# Designing a minibinder for cytochrome c oxidase subunit 4

The target is mitochondrial cytochrome c oxidase subunit 4 from Schizosaccharomyces pombe.

Target sequence: NEQNVVKAAAQELANAKEPSDLIGPGGRDGEVPTDLEQATGLERYELLSELSGRDAFDMKPLDASRKGTLTDPIMVTSLDPYRHIGCTGSPSGSHNLIWMTVYKDKLRRCPECGSVYKLKFMGDPNAEHSH

Starting binder: GGYSEEEIKKFEKESKEILKKEFDKLYKLAKSKKARKNLKYIFKKMWPAIKEQIRNGQNIAFDVKPFLLFL

Predicted structure:
Amino acid sequence: NEQNVVKAAAQELANAKEPSDLIGPGGRDGEVPTDLEQATGLERYELLSELSGRDAFDMKPLDASRKGTLTDPIMVTSLDPYRHIGCTGSPSGSHNLIWMTVYKDKLRRCPECGSVYKLKFMGDPNAEHSH
Amino acid sequence: GGYSEEEIKKFEKESKEILKKEFDKLYKLAKSKKARKNLKYIFKKMWPAIKEQIRNGQNIAFDVKPFLLFL
């Protein structure tokens, strides 16, 4: 059923550590395989993301329903010790797009609207620390 | 409503340069034709999405670190 398909796709994505982990089962004898059955690598990654309701390329907009504050900043997840963000205010589009970088261990305030952002670092703290 | 076309062009130019700078970091690590092809494909998928977000006035974020999986 749909719930089992979604859970299976999410689990395969969570377990993938290299391209070879993204190989589909292929088609049945005498039938043309479906896109999912034959998809591998990046193509399979995209299909599984769609099936599980995840954004393959992490293009989900930041929360613009509120301004971040010093005690309750807008959290920005990142696998790097920094992430580039483009703020247009709260509500979205209320000021011109302004790009800024949010760094690990520092708060960042938008100079146009004052919204506060904080990095939620999800990467490996023992990985490369150089830029 | 929203932004003028002149403003959108400015935002697109600045945003594309930032995205290219992040992808250049991955290109330095890409040692095969397949890895470079994967990165070109990912860029071609991401950039139209960012352009749409700009036109809609959305708050944008991107991170290219996850694409190391495809190098």

Every structure and binding outcome here is a computed prediction, with no experimental measurement behind it.

## The binder's first two helices

Would you expect changing binder Met46 to Trp to help engage the target?

Prediction: No, engagement seems unaffected. Both side chains reach from the second helix to target Phe57 and Met59, so the larger ring finds no new partner. The starting design remains the running best.

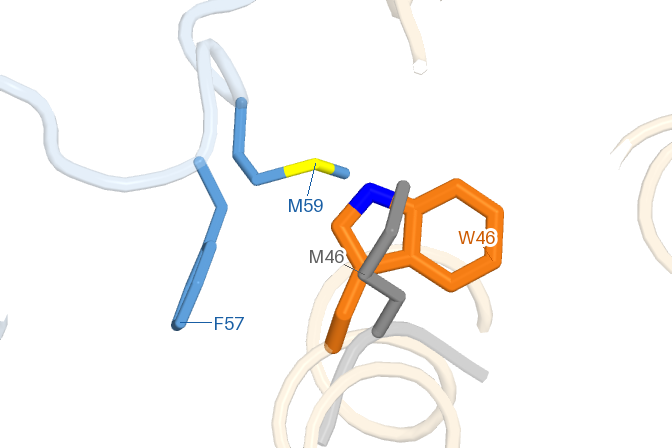
Met46 to Trp beside target Phe57 and Met59, with the old side chain gray, the new one orange and target residues blue. In every panel, a dashed line is a polar contact in that particular model; the text goes by what most predictions agree on, which may be fewer bonds.

True or false: Glu22 to Gln, in the binder's first helix, strengthens binding.

Prediction: False; modelled binding gets weaker. Glutamate contacts and hydrogen-bonds to target Tyr82 and His84, whereas glutamine keeps only His84. Losing Tyr82 may outweigh relief from the nearby negative charge of target Asp80.

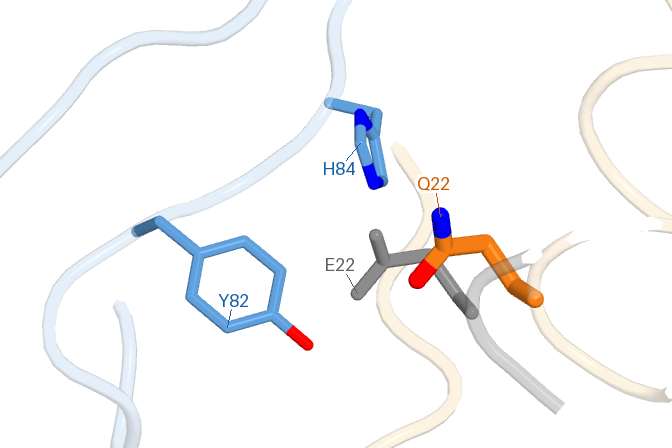
Glu22 to Gln beside target Tyr82 and His84.

What do Phe11 to Tyr and Asn38 to Phe, one in each helix, do to the binder's affinity?

Prediction: They lower predicted affinity. Position 11 keeps target Leu97 but loses Asn96, while position 38 still meets target Leu42. Binder Tyr41 also loses its hydrogen bond to target Glu46. Neither substitution can be blamed alone.

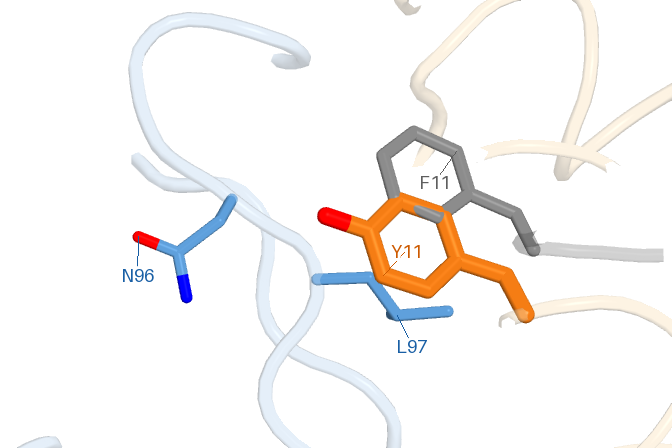
Phe11 to Tyr beside target Asn96 and Leu97.

By your best estimate, does binder Asn38 to Ile strengthen, weaken or preserve binding?

Prediction: Preserves it, by this estimate. Asparagine rests against target Leu42, which isoleucine only grazes despite being more hydrophobic. The substitution is not kept.

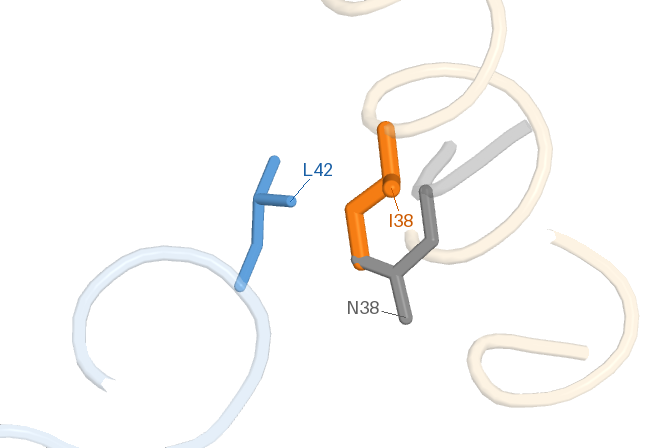
Asn38 to Ile beside target Leu42.

## The binder's strand and its surroundings

Could you tell me whether the candidate with Asn59 to His gains or loses affinity relative to the running best?

Prediction: Neither gain nor loss is expected. In the loop before the strand, asparagine hydrogen-bonds to target Thr88 and the backbones of Leu62, Thr88 and Gly89. Histidine gives up the backbone bonds but bonds to target Thr88 and Tyr117, perhaps an even trade.

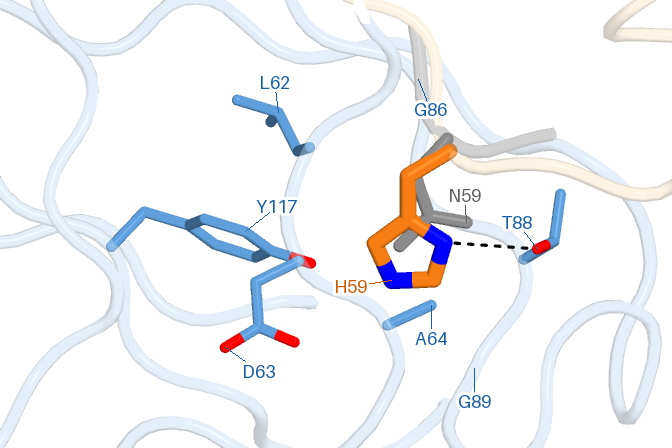
Asn59 to His among target Leu62, Thr88, Gly89 and Tyr117.

Would you expect Asn59 to Tyr to help this binder engage the target?

Prediction: No, it should hinder engagement. Tyrosine spreads over more of the target, including Ala64, Cys87 and Tyr117, and keeps the Leu62 and Gly89 backbone bonds. It lacks the bond to target Thr88 that asparagine and histidine share, which may explain the loss.

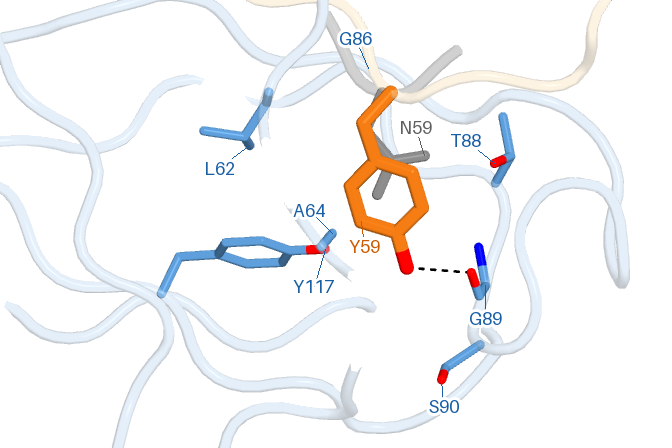
Asn59 to Tyr among target Ala64, Thr88, Gly89 and Tyr117.

True or false: combining binder Phe11 to Gln, Gln53 to His, Ala61 to Ser and Leu69 to Ile strengthens binding.

Prediction: False; computed binding is essentially unchanged. On the strand, Ser61 adds hydrogen bonds to target Arg83. His53 in the second helix adds contact with target Pro61, and Ile69 in the third with target Ala16, while Gln11 loses target Asn96. The starting design still stands.

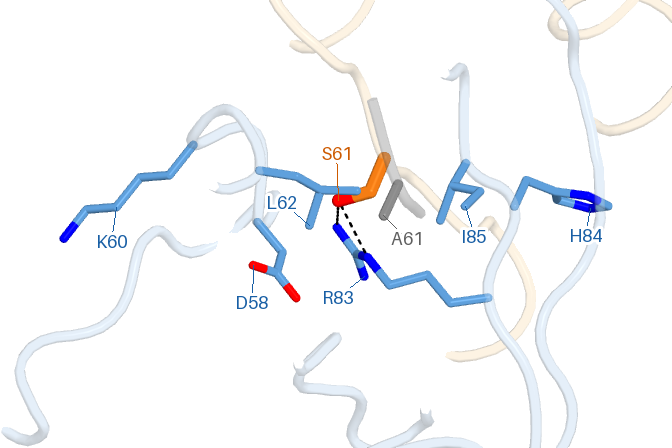
Ala61 to Ser beside target Leu62, Arg83 and Ile85.

What do Ala49 to Lys and Pro66 to Gln, in the helices flanking the strand, do to the binder's affinity?

Prediction: They raise predicted affinity slightly. Lys49 keeps alanine's contact with target Met59 and adds a salt bridge to Asp55, while Gln66 loosens contact with target Leu79. The charge pair is a plausible cause, though it is not tested alone. Both substitutions enter the running best.

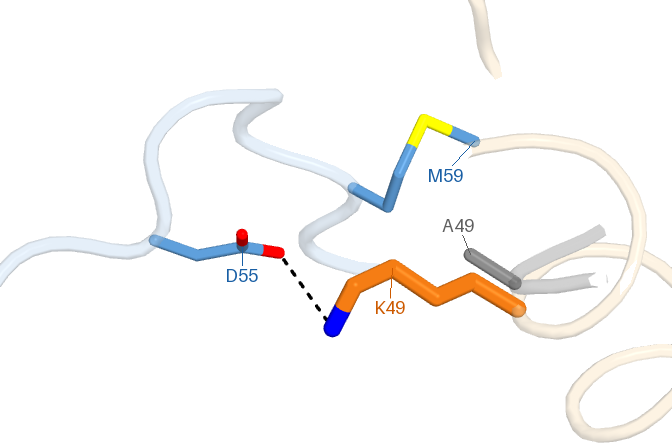
Ala49 to Lys beside target Asp55 and Met59.

Would you estimate that binder Asp63 to Asn, just after the strand, strengthens, weakens or preserves binding?

Prediction: Strengthens, by this estimate. Aspartate sits near target Asp80, another negative charge. Neutral asparagine keeps a hydrogen bond to target Ser78 and trades one to the Leu79 backbone for bonds to Asp80, Arg83 and the Tyr82 backbone. Replacing repulsion with a hydrogen-bond donor probably helps, and Asn63 is carried forward.

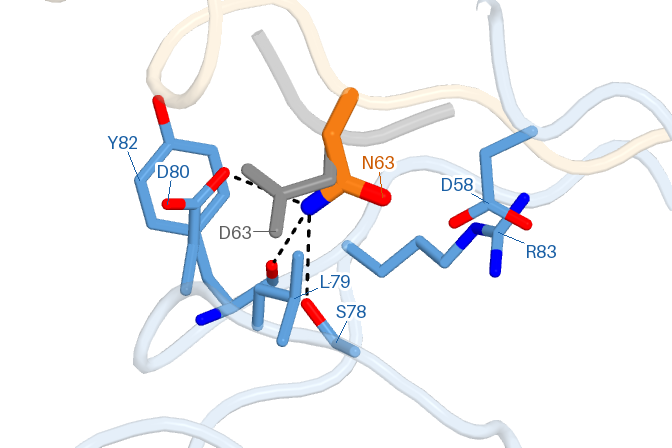
Asp63 to Asn among target Ser78, Asp80, Tyr82 and Arg83.

Does the candidate with Gly1 to Pro, Phe11 to Gln, Ala61 to Ser and Leu69 to Lys gain or lose affinity?

Prediction: Neither, as modelled. Gln11 hydrogen-bonds to target Asn96, and Ser61 to target Arg83. Pro1 only brushes target Gly93, and Lys69 gives up leucine's contacts with target Ala16, Lys17 and Glu18. Gains and losses may cancel, and the candidate is set aside.

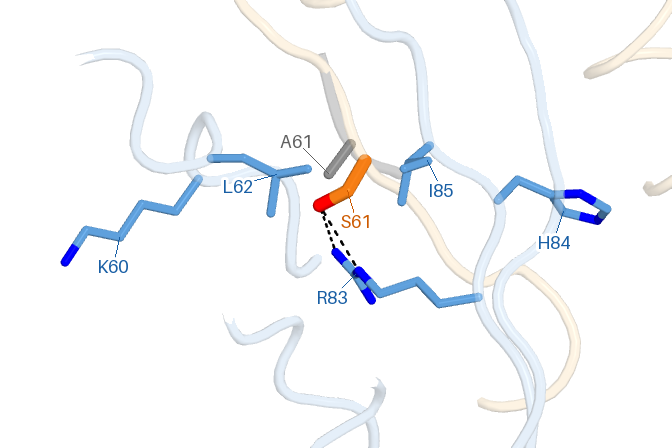
Ala61 to Ser near target Arg83, His84 and Ile85.

Would you expect Ala61 to Ser alone to help the binder?

Prediction: No, engagement seems unaffected. Alanine already bonds to target Arg83 through its backbone in the running best. Serine adds a side-chain bond there and touches target Ile85, but that may only repay the cost of taking its hydroxyl out of water.

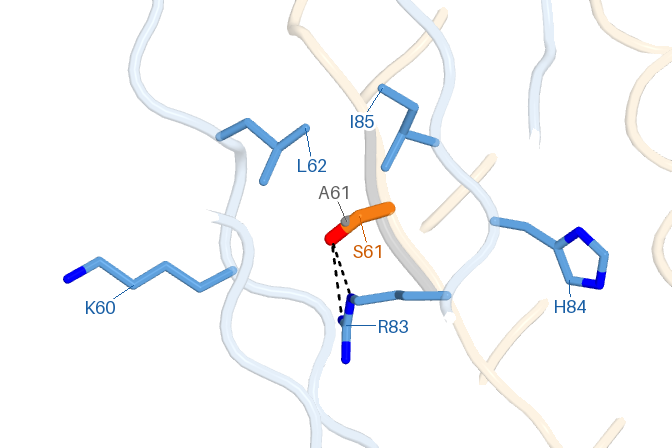
Ala61 to Ser with target Leu62, Arg83 and Ile85.

## The binder's helices, loops and N-terminus

True or false: binder Phe11 to Glu with Leu69 to Ile strengthens binding.

Prediction: False; predicted binding weakens. Glu11 gains a hydrogen bond to the backbone of target Leu97 but loses Asn96. Ile69 retains target Lys17 while losing Ala16 and Glu18. Reduced packing at either site could be responsible.

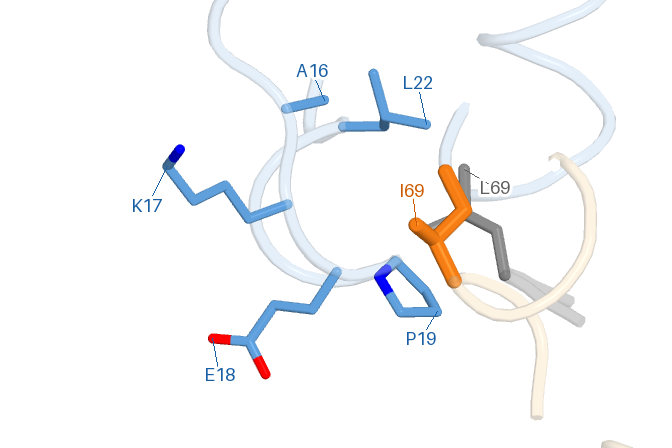
Leu69 to Ile beside target Ala16, Lys17 and Glu18.

What do Phe11 to Glu, Gln53 to Trp, Asn59 to Leu and Phe67 to Leu do to the binder's affinity?

Prediction: They lower computed affinity greatly. Leu59 cannot make asparagine's side-chain bonds to target Thr88 and Gly89, and Trp53 exchanges a bond to the target's Met59 backbone for packing. In the third helix, Leu67 scarcely reaches target Phe57, while Glu11 again loses target Asn96. Several losses probably add up.

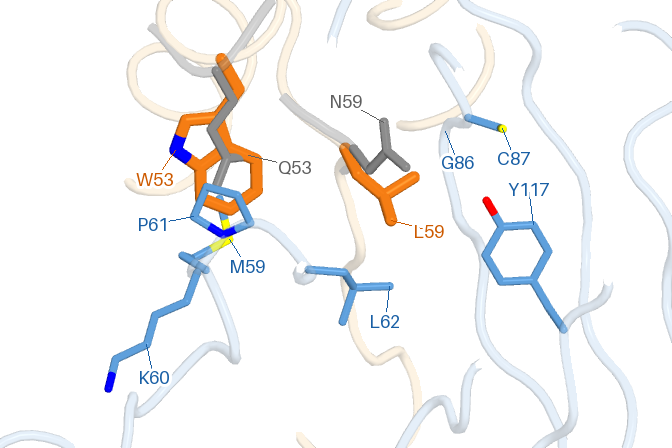
Asn59 to Leu and Gln53 to Trp near target Met59, Pro61, Leu62 and Cys87.

What is your estimate for binder Tyr3 to Gln, Glu7 to Leu, Tyr41 to His and Gln53 to Ile together: stronger, weaker or unchanged binding?

Prediction: Weaker, by this estimate. Gln3 loses the hydrogen bond to the target backbone at His95, and Ile53 the one at Met59. His41 still bonds to target Glu46 but no longer lies against it, and position 7 stays marginal. Their individual shares are unresolved.

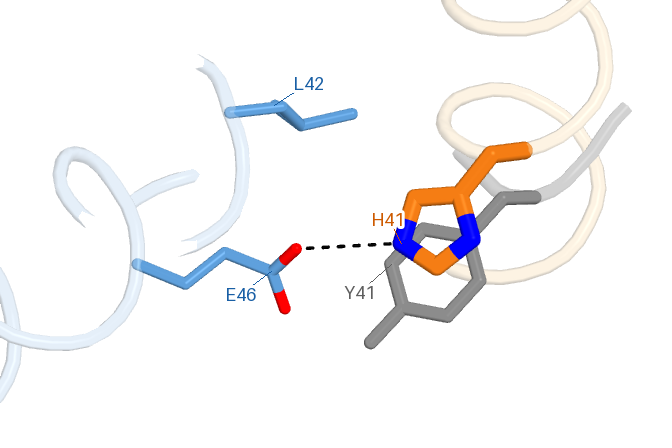
Tyr41 to His beside target Leu42 and Glu46.

Could you tell me whether the candidate with Phe11 to Gln, Ile18 to Leu, Ala61 to Ser and Leu69 to Lys gains or loses affinity?

Prediction: It is expected to gain affinity, and all four substitutions are kept. In the first helix, Leu18 meets target His84 and Trp99, where isoleucine in the running best meets only Trp99. Gln11, Ser61 and Lys69 behave as in the neutral candidate containing Pro1. That points to leucine's fit, although Leu18 is not tested alone.

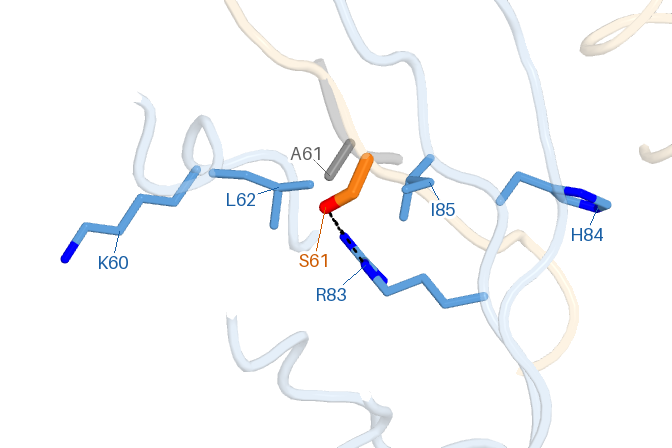
Ala61 to Ser alongside target Arg83, His84 and Ile85.

Would you expect Tyr3 to Gly, in the binder's N-terminal loop, to help engagement?

Prediction: No, it should hinder engagement slightly. Tyrosine lies against target Gly93, His95 and Asn96 and bonds to the His95 backbone, whereas glycine makes no lasting contact. New backbone bonds from binder Gly1 to target Gly93 and His95 may soften the loss. Tyr3 stays.

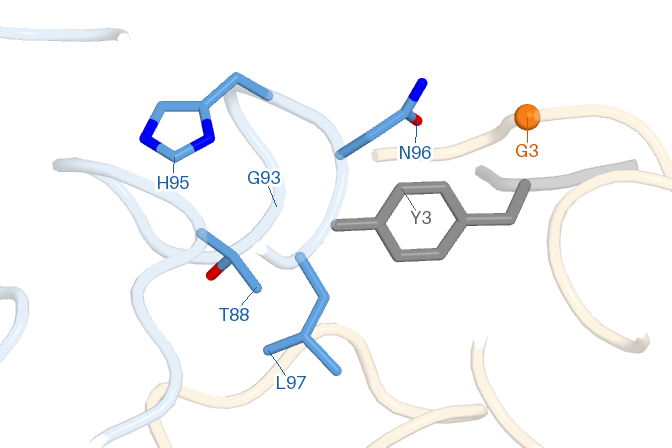
Tyr3 to Gly near target Gly93, His95 and Asn96.

## The whole interface

The best design carries Phe11 to Gln, Ile18 to Leu, Ala49 to Lys, Ala61 to Ser, Asp63 to Asn, Pro66 to Gln and Leu69 to Lys. It is predicted to bind far better than the start, through a confidently modelled interface.

Final binder: GGYSEEEIKKQEKESKELLKKEFDKLYKLAKSKKARKNLKYIFKKMWPKIKEQIRNGQNISFNVKQFLKFL

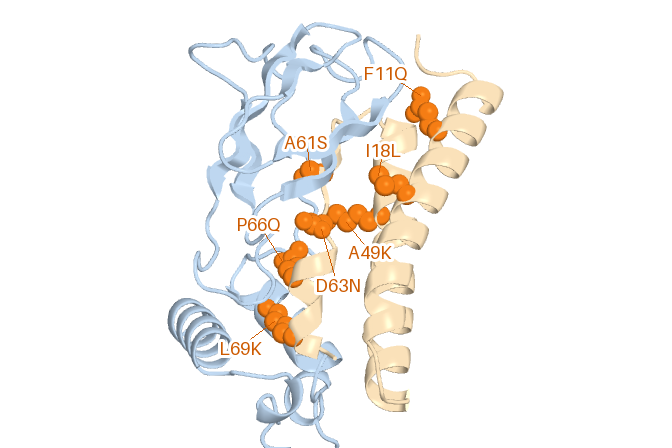
The final complex, with the target pale blue, the binder pale orange and side chains that differ from the start as orange spheres.

The predictions favor a binder whose Ile60 and Phe62 pair with the target backbone at Gly86 and His84 and cover target Trp99. Hydrophobic binder residues Ile42, Met46, Ile50 and Phe67 cover the target's Phe57 and Met59 patch. Leucine appears to suit binder position 18, beside target His84 and Trp99.

Around these patches, they favor well-matched polar groups on the binder: a neutral amide at 63 facing target Asp80, glutamate at 22 by target His84, and asparagine or histidine at 59 bonding to target Thr88. Tyrosine at 3 helps slightly. Lysine at 49 facing target Asp55, and a hydrogen-bonding side chain at 53, are supported only by combined substitutions.

The predictions argue against an acid at binder position 63 and against trading hydrogen bonds for bulk at 59. Extra size at 46 or hydrophobicity at 38 brings no predicted benefit.